The target was a glutaredoxin domain-containing protein from an unclassified bacterium.

Target sequence: MKKIIIYSASWCPWCRKMKEFLNKLNLEYEERDVDQNLEWRNELFQKTGQMGIPVTIVIDNNDKEHLIIGYDPASLMEIISQEKNG

Starting nanobody, numbered sequentially along the chain: DVQLVESGGGVVQPGGSLRLSCVASGYDDSVDFTGWYRQAPGKEREKVAHITASGKPNYADSAKGRFTISRDESKNTVYLQMNSLRPEDTAAYYCRAFDLEYITFYWGQGTLVTVSS

Here is the predicted structure of the unmutated complex.
Amino acid sequence: MKKIIIYSASWCPWCRKMKEFLNKLNLEYEERDVDQNLEWRNELFQKTGQMGIPVTIVIDNNDKEHLIIGYDPASLMEIISQEKNG
Amino acid sequence: DVQLVESGGGVVQPGGSLRLSCVASGYDDSVDFTGWYRQAPGKEREKVAHITASGKPNYADSAKGRFTISRDESKNTVYLQMNSLRPEDTAAYYCRAFDLEYITFYWGQGTLVTVSS
Repeated sequence: MKKIIIYSASWCPWCRKMKEFLNKLNLEYEERDVDQNLEWRNELFQKTGQMGIPVTIVIDNNDKEHLIIGYDPASLMEIISQEKNG
Repeated sequence: DVQLVESGGGVVQPGGSLRLSCVASGYDDSVDFTGWYRQAPGKEREKVAHITASGKPNYADSAKGRFTISRDESKNTVYLQMNSLRPEDTAAYYCRAFDLEYITFYWGQGTLVTVSS
């Protein structure tokens, strides 16, 4: 796993929970606050077709992007497990 | 000790419907249902439907428009309503839960669904 990006906003409780889970796993991530940068808001829509947050993007060791829409720790672990097994 | 028990499988004709149930026992606040998976003979286990902690459903392309995942938190039960069933839906169906505390998945034993004429 090369990089994790989370699209978030400060008012978002589910975003906080997702960041807490990433921190629990000691995973580094880049936070993109969609209220602070319109380019990140546009980027979120281009990648996912929707404006809901959090959205977590995992870029794996093969440069494939995995999109996780919403607070979804199980999907994150599934992606990590695929790299370990694959 | 978390245990997941699936039920509701059976034999149906093409176009028929089944409702699968997954009941959890031995759980605490750190365990969430994550969804339904299936495995046809000779194939890898694949996701059918996923439900997030906030209740948001997500479906595999093969299930969209035909299957509905739902959760009854008062009974610790997750359902998969399967409509317009096809022979290619024939598989063992498993529910899965995720434990946030131990960072691990739990699987049920499976319930068999057979769709044939």

All structures and outcomes described here were computed, and none was tested at the bench.

## Design 1: position 34

T34→M, in CDR1, gave weaker predicted binding than the parent sequence. The binder's T34 had rested against the target's A74. The variant could not be placed reliably on the target, so the cause was uncertain, though methionine may have been too long for the space.

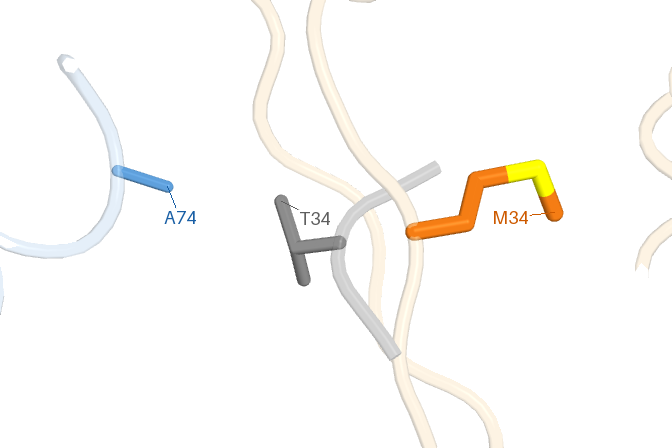
T34→M laid onto the parent's pose beside target A74, with the old side chain gray, the new one orange and target residues blue. These views use one predicted model apiece and draw its polar contacts as dashes; the text follows the consensus of the predictions, so the two can differ.

## Design 2: position 100

With L100→I in CDR3, recognition of the target was expected to continue essentially unaltered. Both isomers touched the target's F21 and P73. Isoleucine also reached Y71 but lacked leucine's backbone hydrogen bond to K24, and the binder's H50 stopped packing against target D72. Gains and losses apparently balanced, and leucine stayed.

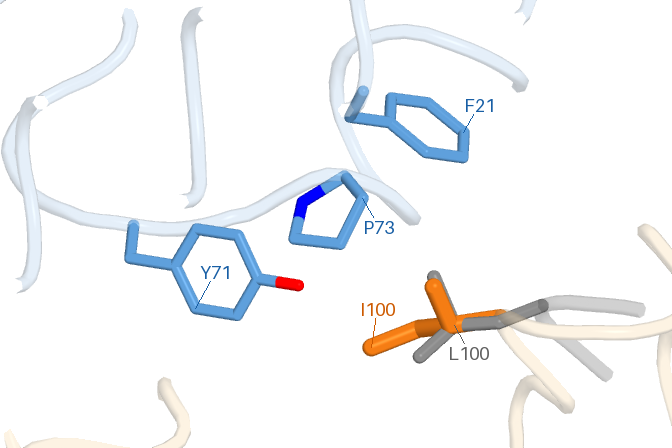
L100→I with target F21, Y71 and P73.

## Design 3: position 98

In terms of predicted binding, F98→H made the binder far inferior to the parent sequence. This CDR3 phenylalanine had lain against a nonpolar patch formed by the target's F21, P73, A74 and M77. No trustworthy pose emerged for histidine, whose smaller, polar ring probably suited that surface poorly.

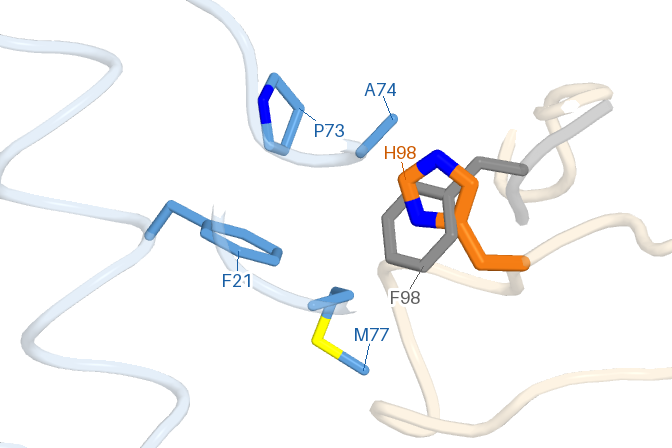
F98→H with target F21, P73, A74 and M77.

## Design 4: position 98

F98→Y was predicted to bind more weakly than the parent sequence, and its placement was also uncertain. Tyrosine preserved the ring and added only a hydroxyl, which may have crowded the patch or been buried without a hydrogen-bonding partner.

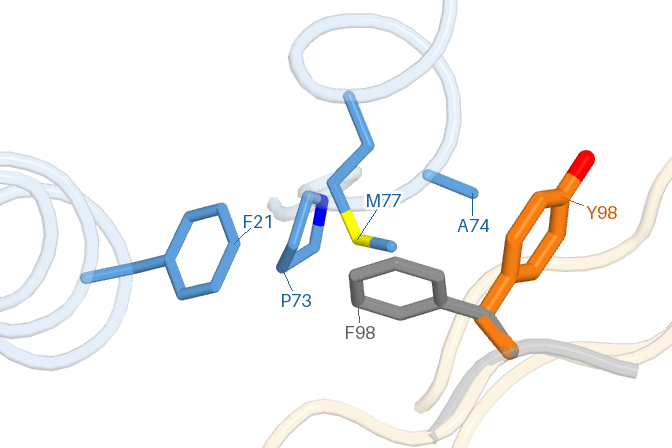
Tyrosine replacing F98, beside target F21, P73, A74 and M77.

## Design 5: positions 54 and 98

With S54→G + F98→I, modelled recognition deteriorated. The pair removed a CDR2 side chain that had touched the target's W14 and put a branched aliphatic group in place of the CDR3 ring. The resulting complex was too uncertain to interpret, and neither swap could be blamed alone.

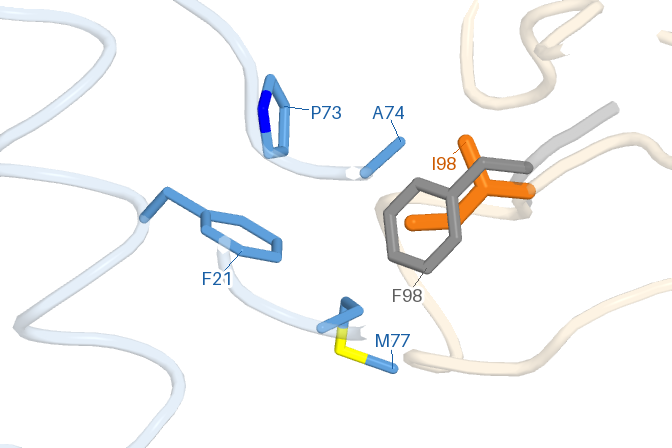
The F98→I swap with target F21, P73, A74 and M77.

## Design 6: positions 52 and 56

T52→N + K56→R, both in CDR2, made the binder superior to the parent sequence in predicted binding. N52 kept threonine's contact with the target's D72, and also hydrogen-bonded to the backbone of I69. R56 lay against I69, whereas lysine had only grazed that residue and the target's Q50.

Nearby, the binder's H50 gained a hydrogen bond to target S75, and its A53 formed a backbone-to-backbone bond with Y71. The loop seemed better seated, although credit could not be divided between the swaps. Both were carried forward.

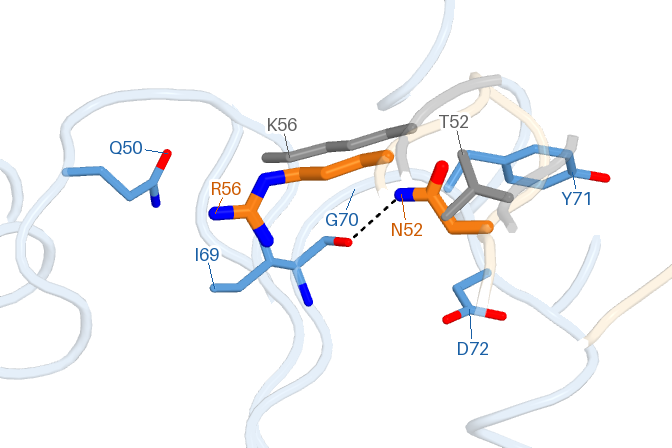
T52→N + K56→R with target Q50, I69, G70, Y71 and D72.

## Design 7: position 52

Compared with the new parent sequence, N52→M was weaker in predicted binding. Methionine still touched the target's D72 but, having no amide, lost the bond to I69. The binder's A53 gained contact with W14 while losing its backbone bond to Y71, and the salt bridge from framework K47 to target E78 disappeared. Nonpolar contact apparently did not repay these polar losses.

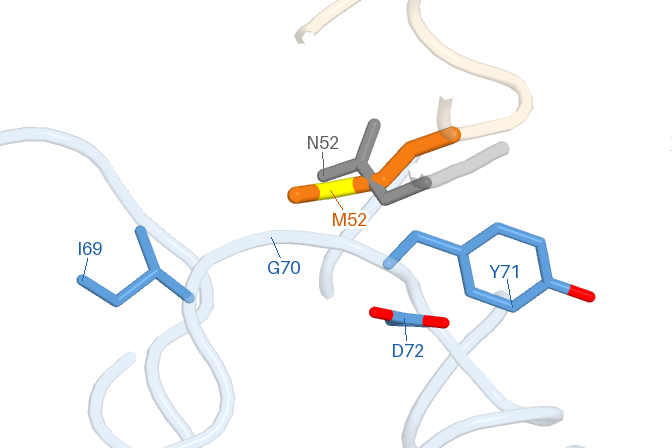
N52→M with target I69, G70, Y71 and D72.

## Design 8: position 96

Recognition was predicted to deteriorate with R96→A. This CDR3 arginine had formed a salt bridge with the target's E78, which alanine could not do. The variant yielded no dependable pose, but the missing charge pair was a plausible cause.

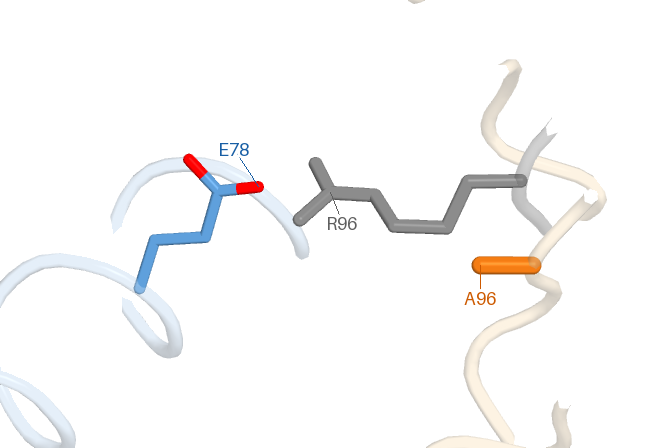
R96→A with target E78.

## Design 9: position 50

H50→Y, in CDR2, left the binder inferior to the parent sequence in modelled binding. Histidine had hydrogen-bonded to the target's D72 and S75. Tyrosine kept the bond and the packing with D72 but lost S75, suggesting that the compact imidazole was better shaped to serve both partners.

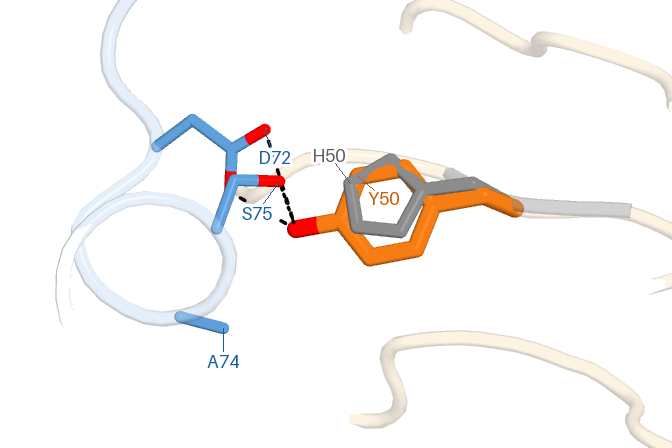
H50→Y with target D72, A74 and S75.

## Design 10: position 53

A53→G, in CDR2, gave stronger predicted binding than the parent sequence. Glycine gave up alanine's packing against the target's Y71 but retained the backbone bond to it. In CDR3, I103 gained contact with target K24, while L100 lost its backbone bond to that residue. These contacts did not clearly explain the gain, though glycine's flexibility may have eased the loop's fit. G53 was kept.

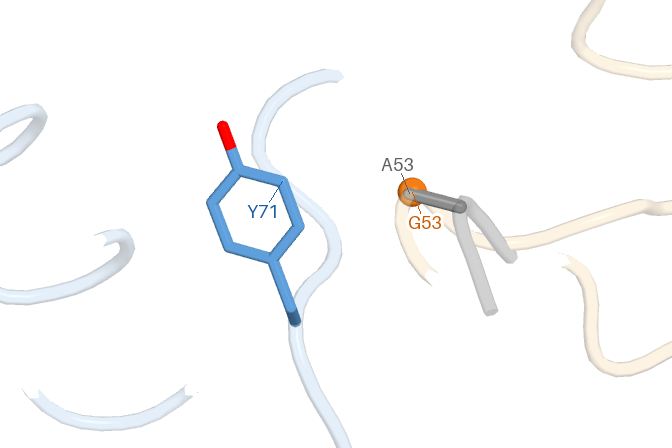
A53→G with target Y71.

## Design 11: positions 98 and 100

With F98→L + L100→R, computed recognition declined. L98 touched the target's P73 and A74 but no longer reached F21 or M77. R100 maintained contact with F21 and P73 and added a hydrogen bond to Y71. Poorer coverage of the nonpolar patch would fit the other results at position 98, but the swaps were not tested separately.

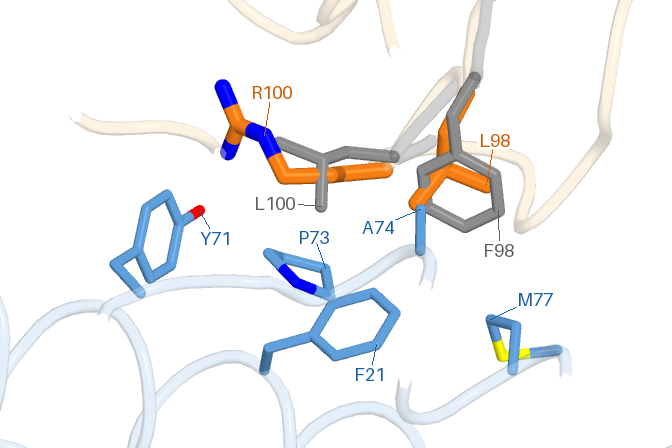
F98→L + L100→R with target F21, Y71, P73, A74 and M77.

## Design 12: position 52

For predicted binding, N52→V was far inferior to the parent sequence. Both residues touched the target's D72, and asparagine's bond to I69 was already absent from this parent's model, so the contacts did not explain the drop. Like methionine, valine may have been a poor nonpolar neighbor for a carboxylate.

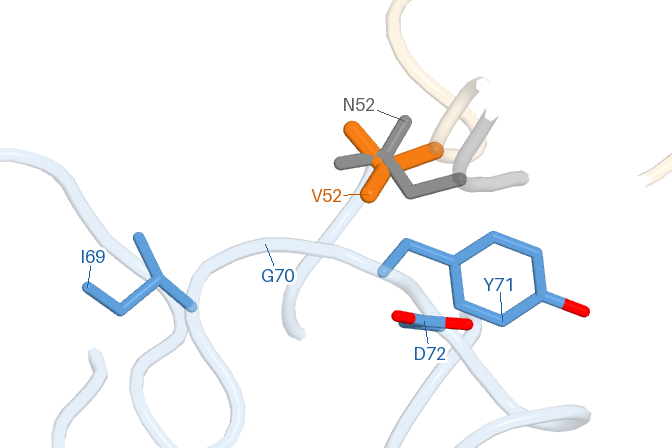
N52→V with target I69, G70, Y71 and D72.

## Design 13: position 98

F98→W was predicted to bind much more weakly than the parent sequence, and no credible pose was found. The indole was perhaps too bulky for the site phenylalanine had filled. Since smaller and more polar replacements had also fared badly, the patch seemed to select for shape as well as hydrophobicity.

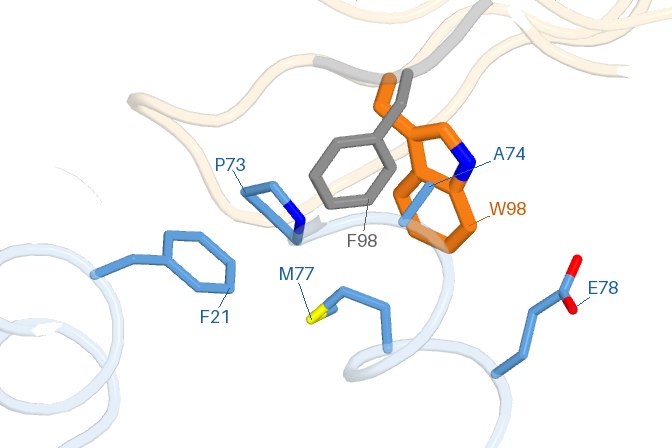
F98→W with target F21, P73, A74, M77 and E78.

## Design 14: position 54

Recognition was expected to worsen with S54→F. Phenylalanine touched the target's W14, as serine had, but found no further partner, and the binder's L100 regained its backbone bond to K24. The contacts offered no clear reason for the decline; the added hydrophobic bulk may have been left largely exposed.

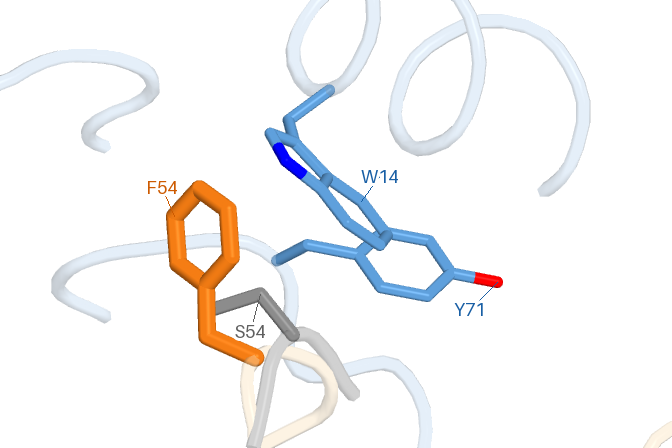
S54→F with target W14 and Y71.

## Design 15: position 103

I103→F, in CDR3, put the binder on par with the parent sequence in predicted binding. Both side chains lay against the target's F21, K24, L25 and M77, and the binder's N52 picked up contact with Y71. This part of the nonpolar surface appeared to accept a ring without rewarding it, and isoleucine remained.

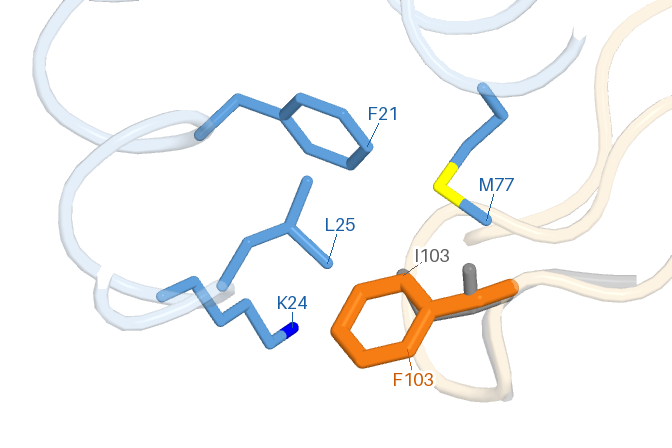
I103→F with target F21, K24, L25 and M77.

## Design 16: position 54

S54→E bound more strongly than the parent sequence in the prediction. Glutamate kept the contact with the target's W14, extended along G70 and Y71, and hydrogen-bonded to the Y71 backbone. The binder's R96 also packed against its salt-bridge partner, E78. Reach combined with a polar tip probably supplied what serine and phenylalanine had lacked. E54 was carried forward.

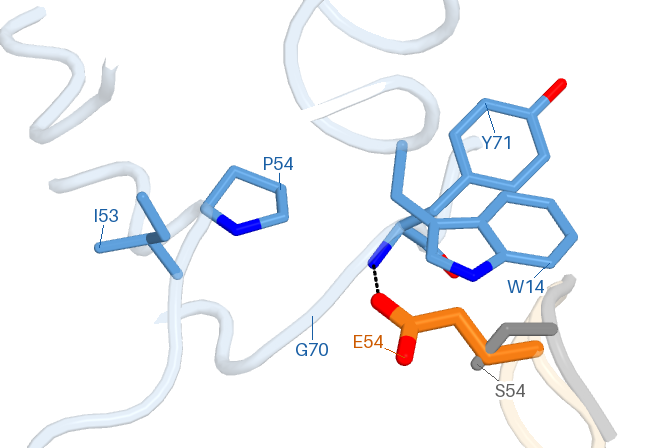
S54→E with the target's W14, I53, P54, G70 and Y71.

## Design 17: position 103

With I103→V, predicted recognition stayed about the same. In this parent, isoleucine touched the target's F21 and M77; valine kept both and also met L25. The position again seemed tolerant of size among nonpolar residues, and the swap was not adopted.

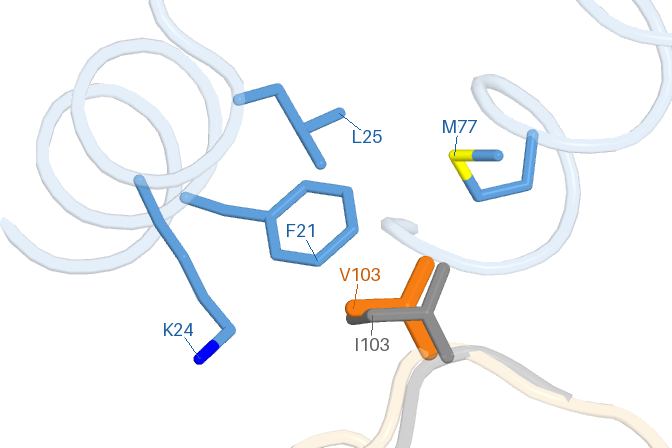
I103→V with target F21, K24, L25 and M77.

## What the target favored

Design 16 was the best overall, carrying T52→N + A53→G + S54→E + K56→R, all in CDR2. It was predicted to bind far better than the starting nanobody, with moderate confidence in the modelled interface.

Final sequence: DVQLVESGGGVVQPGGSLRLSCVASGYDDSVDFTGWYRQAPGKEREKVAHINGEGRPNYADSAKGRFTISRDESKNTVYLQMNSLRPEDTAAYYCRAFDLEYITFYWGQGTLVTVSS

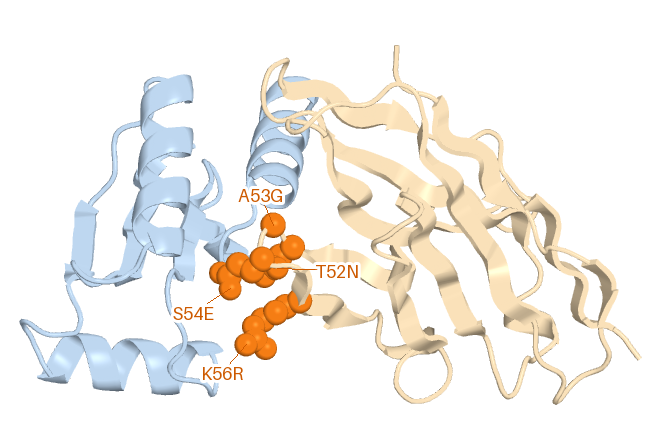
The final complex, with the target pale blue, the binder pale orange and side chains that differ from the start as orange spheres.

The predictions favored nonpolar CDR3 side chains over the target's F21, P73, A74 and M77. Binder position 98 needed phenylalanine, whereas 100 accepted leucine or isoleucine, and 103 accepted isoleucine, valine or phenylalanine. T34 and the untested F105 completed the cover of A74.

Along the target's I69 to S75 stretch, the predictions favored a largely polar CDR2: histidine at 50 to bond with D72 and S75, asparagine at 52 (introduced together with R56), glycine at 53 against the Y71 backbone, and glutamate at 54 reaching from W14 to Y71. The target's E78 was met by the positive charge of R96, supported by framework K47 and a hydrogen bond from Y37.

The models argued against replacing F98, removing the charge at 96, placing nonpolar side chains at 52, or introducing methionine at 34, tyrosine at 50 or phenylalanine at 54.